# Antibody design review: a heavy- and light-chain Fv against a HIT domain-containing protein

## The starting design and how it sat

The target was a HIT domain-containing protein, a member of the family named for its histidine triad motif. The binder was an antibody Fv, with one heavy-chain and one light-chain variable domain. Residues are numbered sequentially along each chain.

Target sequence: MKTIFSKIINKEIKADIVYEDDDIIAFKDIYPAAPIHILFVPKKEIQNLAYATEDDLILLGKIQLAIAKVARDLGIDKEGYRVVSNIGDFGGQTVQQMHYHLLGGKKLGTKMD

Starting design: VH: EVQLVESGGGLVQPGGSLRLSCAASEFDIEEYNMSWVRQAPGKGLEWVSVIARGGTTKYADSVKGRFTISRDSSKNTLYLQMNSLRAEDTAVYYCARLNKDGGLEYWGQGTLVTVSS VL: DIQMTQPPSPLFASVGDRVTITCRASQSIFDFLAWYQQKPGKAPKLLIYKASTLQSGVPSRFSGSGSETEFTLTISSLQPDDFATYYCQQNLQLPTTFGQGTKVEIK

Predicted starting complex, target first:
């Protein structure tokens, strides 16, 4: 099913792109929850982590490494950051396409709910 | 009960400045995206500015460079600093809290800003 | 920018009528659509968000439908309290934009 992320991948909707390669696109959230809030989206259409298979092993690794690279480029790697993926309604997923949140640029709270 | 109360509106000459305040109660203003929306007399609604939960600010093109949105968590108050005011800025200014889906779920009563010679 | 168009106002109706208000987006906004009610001298009030989700405390006679570019607010049986101006708003992207409003007036 097509989402706003599908349109951003296809350049049909403008986004503030921070990183892009053949497999992954990353862009700023329009309502960031922290000074740095970037969404990492695989170009392969996967609904969320629950739908990933063994065929996605390399892609999942590439997403994590892309996150780490962007965090270094933004200078938040030493102070630290948080990586979150929300799965399903109870997990707080509002766009039904796999994405990872990179949050940083301030001391984050420890509350997990 | 969630409440938003705007203040600081009034009559000002073109080129002048005003600061609007929006006092919030029953929630922490830093935990939500907050917006200013205005309505010129007899006209529709126009978005002015937003401050995201993470601190990022955005502005309508018509006010960019002249208006500044900010907040003070110790006073639980949202602000709109308006500089270089023009006649077309005349409106009732509302502050509003966004829900997670971008709906403006709580609104203040509004404060009137009149820019006139 | 995304333009939101509401057909000509006012819309005349009687108490008890089924009232339908439409809203069209200049490009697909998926379901990133909200509806507001505003009475003279008052702030707008959120009725519907995410195209079809009823805000807490809003009477069930209000409903929203549609997706992509065409959206509808329906009042199943108009009450005296429902004579007001109704605005749609897209919140897919900034600047978030509103329709011009549709005033529902007594016939």
């Amino acid at each position: 099913m097509k989402t706003i992320f599908s349109k951003i991948i296809n350049k049909e909707i403008k986004a503030d792109i921070v990183y892009e390669d053949d497999d992954i696109i990353a862009f700023k959230d329009i309502y960031p929850a922290a000074p740095i809030h970037i969404l990492f989206v695989p170009k392969k259409e996967i609904q969320n982590l629950a739908y990933a298979t063994e065929d996605d092993l390399i892609l999942l690794g590439k997403i994590q490494l892309a996150i780490a690279k962007v965090a270094r480029d933004l200078g938040i790697d030493k102070e630290g950051y948080r990586v979150v993926s929300n799965i399903g309604d109870f997990g707080g997923q509002t766009v039904q396409q796999m994405h990872y949140h990179l949050l940083g640029g301030k001391k984050l709270g420890t509350k997990m709910d | 009960e969630v409440q938003l109360v705007e203040s600081g509106g009034g009559l000002v000459q073109p080129g002048g400045s005003l600061r609007l305040s929006c006092a919030a109660s029953e929630f922490d203003i830093e935990e939500y995206n907050m917006s200013w929306v205005r309505q010129a007399p007899g006209k529709g609604l126009e978005w002015v500015s937003v401050i995201a939960r993470g601190g990022t600010t955005k502005y309508a093109d018509s006010v960019k460079g002249r208006f500044t949105i900010s907040r003070d968590s110790s006073k639980n108050t949202l602000y709109l600093q308006m500089n270089s005011l023009r006649a077309e800025d005349t409106a009732v200014y509302y502050c509003a809290r966004l829900n997670k889906d971008g709906g403006l779920e709580y609104w203040g009563q509004g404060t009137l800003v009149t820019v006139s010679s | 920018d995304i333009q939101m168009t509401q057909p000509p106002s006012p819309l005349f109706a009687s108490v008890g009528d089924r009232v339908t208000i439409t809203c069209r987006a200049s490009q697909s906004i998926f379901d990133f659509l909200a509806w507001y009610q505003q009475k003279p001298g008052k702030a707008p009030k959120l009725l519907i968000y995410k195209a079809s989700t009823l805000q807490s405390g809003v009477p069930s006679r209000f409903s929203g439908s549609g997706s992509e570019t065409e959206f509808t607010l329906t009042i199943s049986s108009l009450q005296p309290d429902d004579f007001a101006t109704y605005y749609c708003q897209q919140n897919l992207q900034l600047p978030t934009t509103f329709g011009q409003g549709t005033k529902v007036e007594i016939k």

Nothing here has been tested experimentally; the structures and the outcomes alike are model-based predictions.

In the starting model, the heavy chain covered the target loop around Tyr31. Asn33, Val50, Ala52 and Leu98 of the heavy chain all packed against target Tyr31, and Ala52 also reached target Pro32. Beside them, heavy-chain Arg53 lay on target Ala33, Thr56 lay on target Pro32, and the backbone of Gly54 hydrogen-bonded to the backbone of target Pro32. The light chain covered a neighbouring helical stretch: its Phe30 touched target Thr3, Ile4 and Lys7, and its Leu92 touched target Ile4. Light-chain Leu94 reached across to target Tyr31.

Each round below was compared with the current lead, meaning the best design up to that point.

## Round 1: heavy-chain Gly102Arg

This mutation put a long, positively charged side chain in CDR-H3, where Gly102 had made no steady contact with the target. It is predicted to be beneficial, and the mutant became the current lead. Arg102 itself made no steady contact either. The changes were in its neighbours: heavy-chain Lys100 formed a salt bridge with target Asp29 and packed on target Tyr31, while heavy-chain Asp101 settled against target Thr94. The benefit may therefore be indirect, with the pairing of opposite charges at Lys100 and Asp29 a plausible contributor.

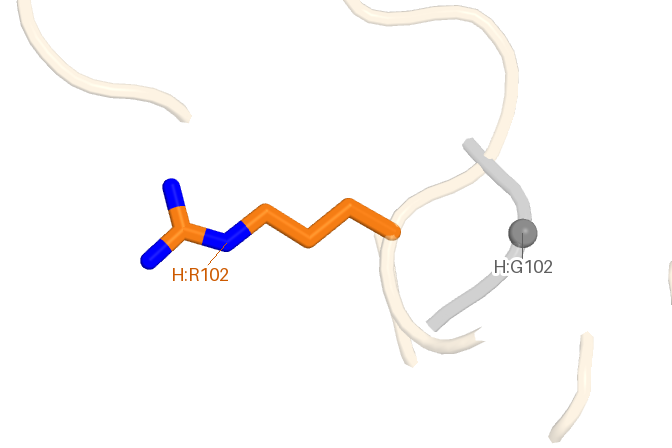
Close-up of heavy-chain Gly102Arg, with the old side chain in gray and the new one in orange; target residues would be blue, but none is close enough to be drawn. Here and below, any dashes link polar atoms that lie close in one sampled model; the text follows the consensus of the predictions, so the two can differ.

## Round 2: heavy-chain Ala52Phe/Asp101Pro

Two heavy-chain positions changed together. Ala52 in CDR-H2 had packed on target Tyr31 and Pro32, and Asp101 in CDR-H3 had hydrogen-bonded to and packed on target Thr94. The double mutant is predicted to be strongly deleterious, so the current lead stayed in place. The model could not place either new residue reliably, which leaves no trustworthy contacts to interpret. A bulky Phe may be too large for the space Ala52 filled, but the pair cannot be separated here.

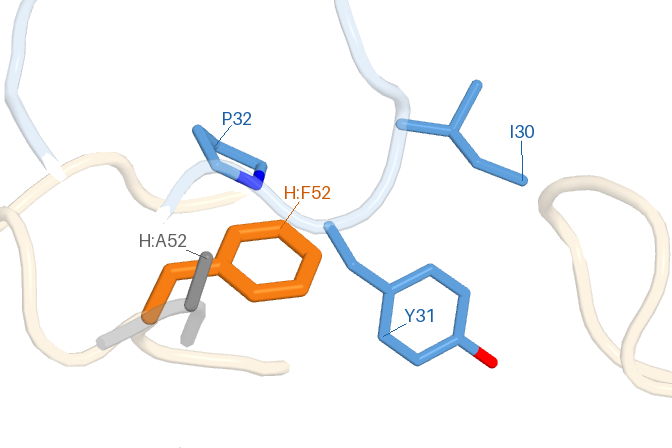
Close-up of heavy-chain Ala52Phe, with target Ile30, Tyr31 and Pro32.

## Round 3: heavy-chain Ala52Ser

The same CDR-H2 position was changed alone, this time to a small polar residue. Ala52 still packed on target Tyr31 and Pro32 in the current lead. By the score, Ala52Ser is superior, and it became the new lead. Ser52 kept both packing contacts and added a side-chain hydrogen bond to the backbone of target Pro32; light-chain Leu94 also came to rest on target Ile30. The likely reason is that Ser is nearly as small as Ala but can hydrogen-bond.

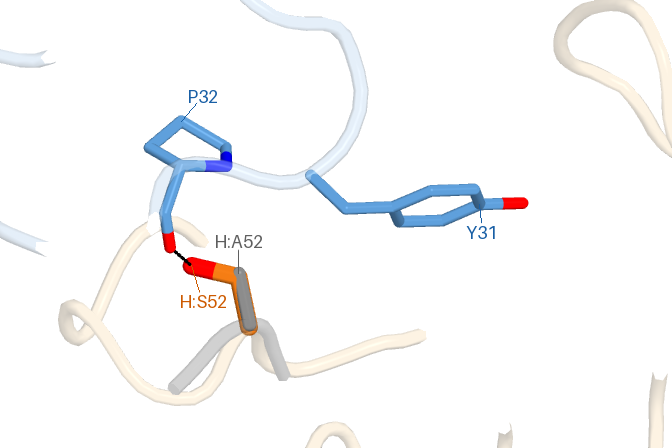
Close-up of heavy-chain Ala52Ser, with target Tyr31 and Pro32.

## Round 4: heavy-chain Leu98Ser with light-chain Lys50Ser

Heavy-chain Leu98, in CDR-H3, packed on target Tyr31. Light-chain Lys50, in CDR-L2, made only marginal contact with target Thr94. Changing both to Ser is predicted to be strongly deleterious, and the current lead was kept. Neither Ser touched the target steadily, and light-chain Leu94 lost its contact with target Ile30, although heavy-chain Asn33 still packed on target Tyr31. Losing the greasy Leu98 side chain is a reasonable suspect, but this round alone could not say which mutation mattered.

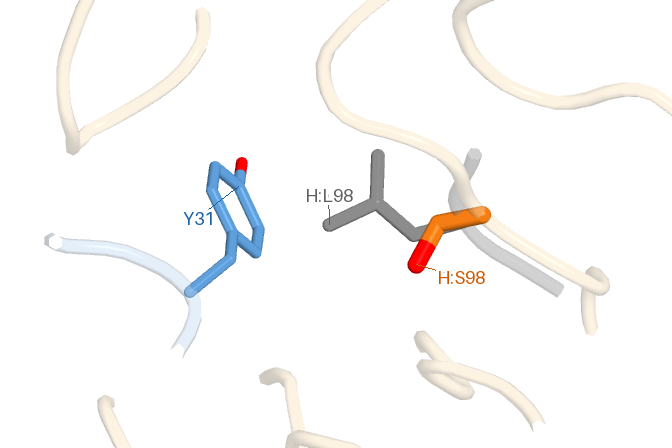
Close-up of heavy-chain Leu98Ser, with target Tyr31.

## Round 5: heavy-chain Gly54Leu

Gly54 sits in CDR-H2, where its backbone hydrogen-bonded to the backbone of target Pro32. Leu adds a sizeable hydrophobic side chain at that point. The mutant is far inferior by the score, and the lead did not change. No dependable position was predicted for Leu54, so its contacts cannot be read. Gly has no side chain, and the likeliest problem is that there was little room for one so close to the target.

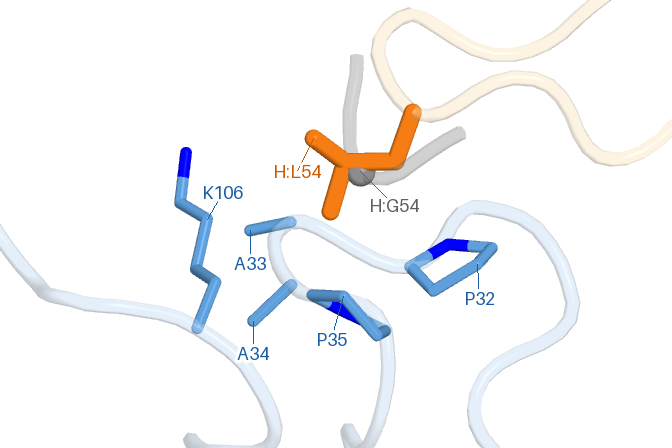
Close-up of heavy-chain Gly54Leu, with target Pro32, Ala33, Ala34, Pro35 and Lys106.

## Round 6: light-chain Phe30Val

In CDR-L1, Phe30 spread over target Thr3, Ile4 and Lys7. Val is still hydrophobic but much smaller. The change is predicted to be beneficial, and it set the new lead. Val30 kept its contacts with target Ile4 and Lys7 and gave up Thr3. Around it, light-chain Phe32 packed on target Ile4, light-chain Glu68 formed a salt bridge with target Lys7, and heavy-chain Asp101 hydrogen-bonded to target Thr94, while light-chain Leu94 lost target Ile30. A smaller side chain may have let these neighbours come closer.

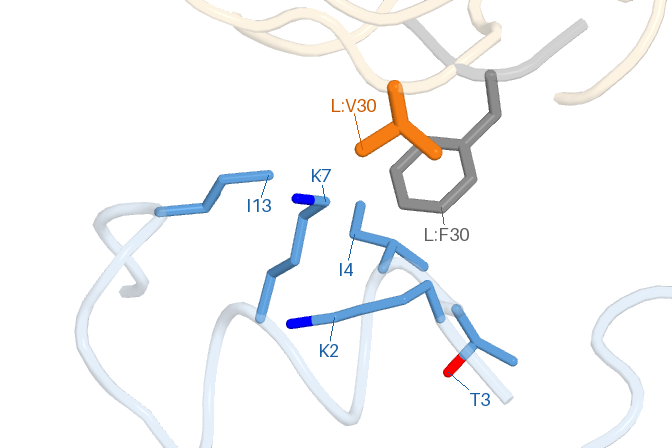
Close-up of light-chain Phe30Val, with target Lys2, Thr3, Ile4, Lys7 and Ile13.

## Round 7: heavy-chain Leu98Ser

This round tested Leu98Ser without the light-chain mutation, on the newer lead, where Leu98 again packed on target Tyr31. Alone, it is predicted to be deleterious, and the lead stood. Ser98 made no steady contact, and heavy-chain Asp101 lost both its hydrogen bond to and its packing on target Thr94. Ser is probably too short and too polar to replace Leu against the Tyr31 ring.

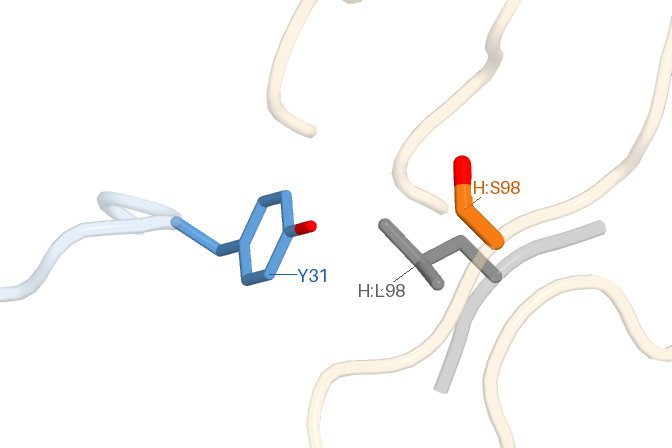
Close-up of heavy-chain Leu98Ser on the newer lead, with target Tyr31.

## Round 8: heavy-chain Ser52Gln

Ser52 packed on target Tyr31 and Pro32 and hydrogen-bonded to the backbone of Pro32. Gln is also polar, but longer. The swap is far inferior by the score, leaving the lead as it was. Gln52 hydrogen-bonded to the backbone of target Ile30 instead and kept only Pro32 as a packing partner. Nearby, heavy-chain Val50 lost target Tyr31 and Thr56 lost target Pro32. The extra length probably disturbed a closely packed region, at a cost one new hydrogen bond did not repay.

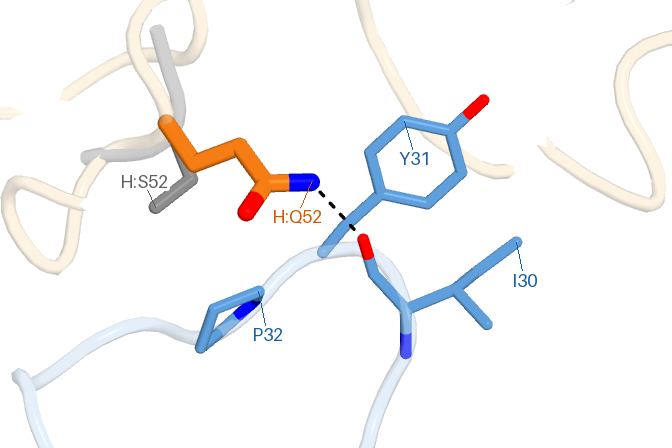
Close-up of heavy-chain Ser52Gln, with target Ile30, Tyr31 and Pro32.

## Round 9: heavy-chain Arg53Tyr

Arg53, in CDR-H2, packed on target Ala33. Tyr replaces a flexible charged side chain with a rigid aromatic one. The mutation is predicted to be strongly deleterious, and the lead was retained. Tyr53 still packed on target Ala33, while heavy-chain Asp101 lost its contacts with target Thr94 some distance away. These contacts do not account for so large a drop.

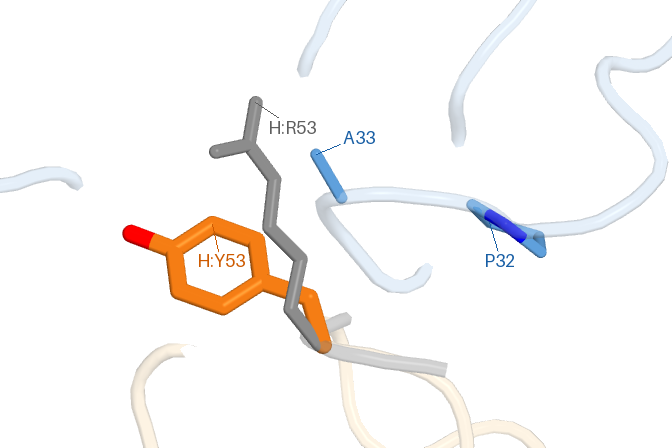
Close-up of heavy-chain Arg53Tyr, with target Pro32 and Ala33.

## Round 10: heavy-chain Leu98Arg

Position 98 came up again, with Leu98 on target Tyr31 as before, now replaced by a long, charged residue. By the score the mutant is far inferior, so the lead held. Arg98 did pack on target Tyr31, and heavy-chain Arg102 gained contacts with target Ile30 and Tyr31. In exchange, heavy-chain Lys100 lost both its salt bridge with target Asp29 and its packing on Tyr31, and Asp101 lost its hydrogen bond to target Thr94. Another positive charge beside Lys100 may have unsettled the loop.

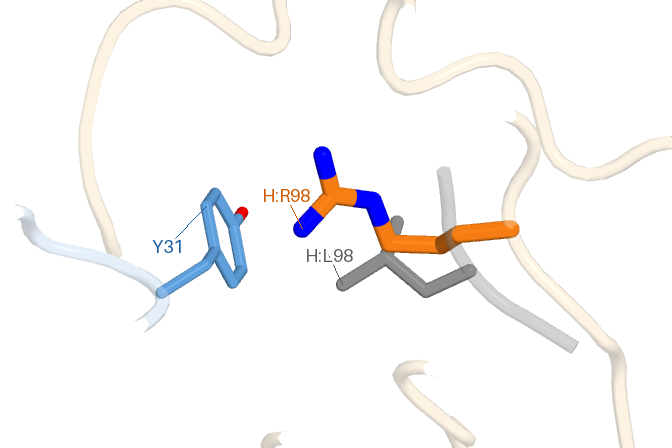
Close-up of heavy-chain Leu98Arg, with target Tyr31.

## Round 11: heavy-chain Gly54Asp with light-chain Val30Pro

Heavy-chain Gly54 supplied its backbone hydrogen bond to target Pro32, and light-chain Val30 packed on target Ile4 and Lys7. Together, the two mutations are predicted to be strongly deleterious, and the lead was unchanged. Asp54 kept the backbone hydrogen bond and packed on target Pro32 and Ala34, but heavy-chain Ser52 lost its hydrogen bond to Pro32 and Thr56 lost its packing there. Light-chain Pro30 moved from target Ile4 to Ile13 while keeping Lys7. Any side chain at position 54 may crowd this loop, though the shares of the two mutations remain unknown.

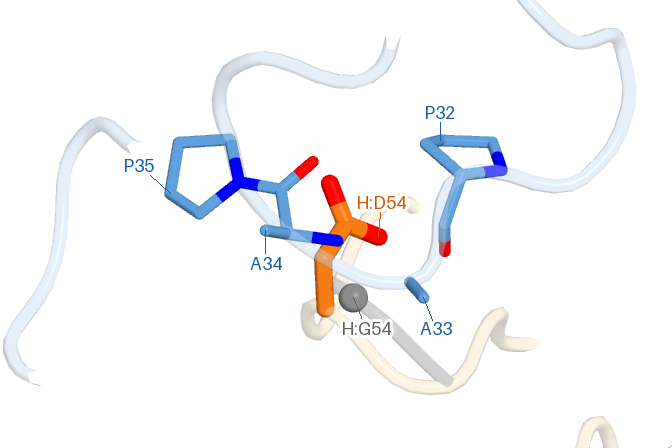
Close-up of heavy-chain Gly54Asp, with target Pro32, Ala33, Ala34 and Pro35.

## Round 12: light-chain Asn91Ser

Asn91, in CDR-L3, both hydrogen-bonded to and packed on target Tyr31. Ser is shorter but still polar. The change is predicted to be neutral, and the lead was not replaced. Ser91 only grazed target Ile30, so the loss of two apparent contacts with Tyr31 went without a visible penalty. The contacts do not explain why.

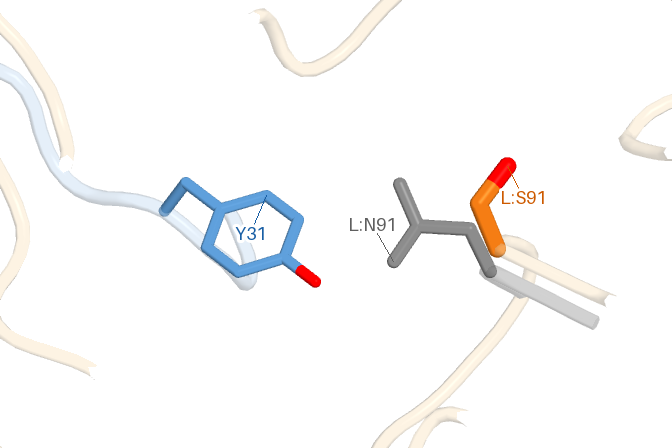
Close-up of light-chain Asn91Ser, with target Tyr31.

## Round 13: light-chain Phe32Tyr/Leu92Val

Phe32 in CDR-L1 packed on target Ile4, and Leu92 in CDR-L3 packed on target Ile4 and Ile13. Tyr adds a hydroxyl to the aromatic ring; Val trims the aliphatic side chain. The pair is superior by the score and became the current lead. Both new residues kept the packing partners of the old ones, whereas heavy-chain Asp101 lost its contacts with target Thr94. The gain is thus not explained by the contacts, nor can it be assigned to either mutation.

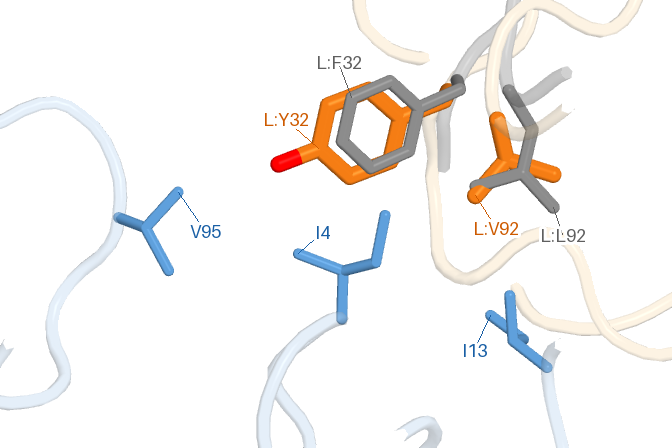
Close-up of light-chain Phe32Tyr/Leu92Val, with target Ile4, Ile13 and Val95.

## Round 14: light-chain Leu94Val

Leu94, in CDR-L3, packed on target Tyr31; Val is a slightly smaller hydrophobic residue. The result is predicted to be neutral, and the lead stayed. Val94 packed on target Ile30 instead, heavy-chain Lys58 gained a hydrogen bond to the backbone of Ile30, and light-chain Asn91 lost its packing on Tyr31. These gains and losses may roughly cancel.

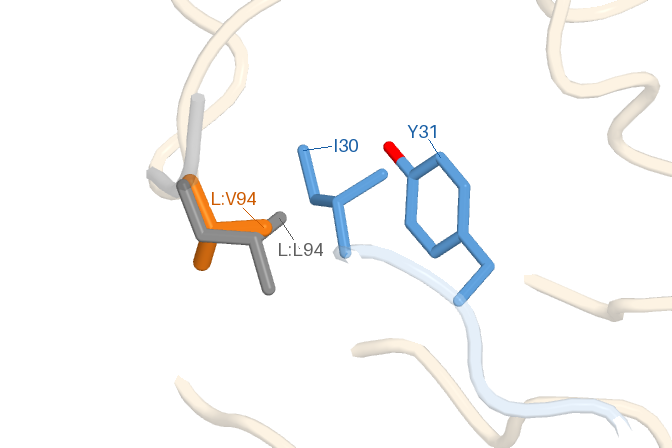
Close-up of light-chain Leu94Val, with target Ile30 and Tyr31.

## Round 15: heavy-chain Leu98Asp

Leu98 still packed on target Tyr31, and this mutation replaced it with a short, negatively charged residue. It is predicted to be deleterious, and the lead was kept. Asp98 packed on Tyr31 and hydrogen-bonded to it, and heavy-chain Lys100 packed on target Ile30, but light-chain Asn91 lost both its contacts with Tyr31. Hydrophobic cover over the aromatic ring was probably worth more here than a polar contact.

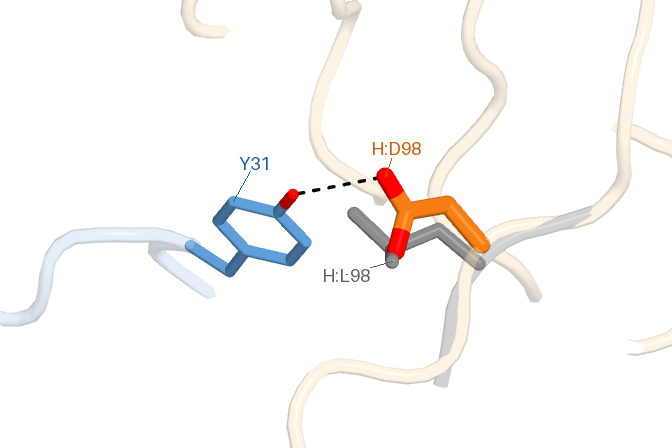
Close-up of heavy-chain Leu98Asp, with target Tyr31.

## The overall best design

The lead from Round 13 finished as the overall best, and it is far superior to the starting design by the score. It carries heavy-chain Ala52Ser and Gly102Arg, and light-chain Phe30Val, Phe32Tyr and Leu92Val.

Final design: VH: EVQLVESGGGLVQPGGSLRLSCAASEFDIEEYNMSWVRQAPGKGLEWVSVISRGGTTKYADSVKGRFTISRDSSKNTLYLQMNSLRAEDTAVYYCARLNKDRGLEYWGQGTLVTVSS VL: DIQMTQPPSPLFASVGDRVTITCRASQSIVDYLAWYQQKPGKAPKLLIYKASTLQSGVPSRFSGSGSETEFTLTISSLQPDDFATYYCQQNVQLPTTFGQGTKVEIK

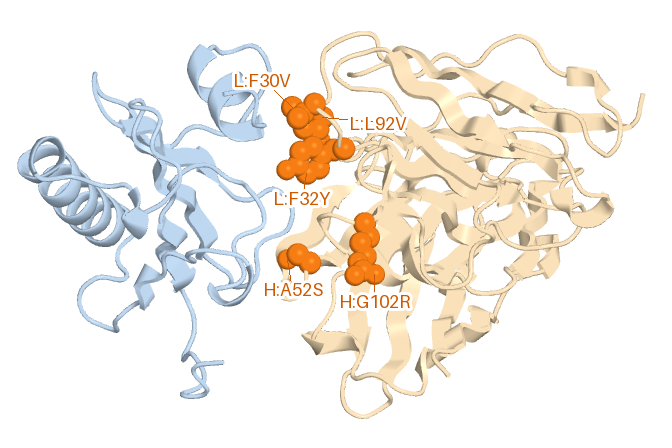
The whole final complex, with the target in pale blue, the binder in pale orange, and the side chains that differ from the start shown as orange spheres.

## What this target wants from a binder

The predictions favor a binder that holds the target's Tyr31–Ala33 loop with its heavy chain and covers Ile4, Lys7 and Ile13 with its light chain.

Heavy-chain position 98 should stay hydrophobic. Leu was preferred to Ser, Arg and Asp, even though Arg and Asp still touched Tyr31. Position 52 wants a small residue, and Ser was the best tried: Gln was much worse, and Phe failed in a pair. Position 54 is best left as Gly, since Leu alone was strongly disfavored and Asp failed alongside another mutation. Arg is worth keeping at 53, where Tyr fared far worse for unclear reasons, and at 102, where its benefit seems indirect.

On the light chain, Val suits position 30 better than Phe; Pro there was tried only in a losing pair. Tyr32 and Val92 are favored together, with their separate effects unknown. Positions 91 and 94 look tolerant of the modest changes tried.

Charge pairs with target Asp29 and Lys7, through heavy-chain Lys100 and light-chain Glu68, appeared alongside favorable mutations and seem worth preserving, though neither binder residue was itself mutated. Contact with target Thr94 is a poor guide: it vanished in both better and worse designs. Above all, the predictions caution against adding bulk to CDR-H2 where it meets the loop, and against judging a mutation by whether its own side chain still touches the target.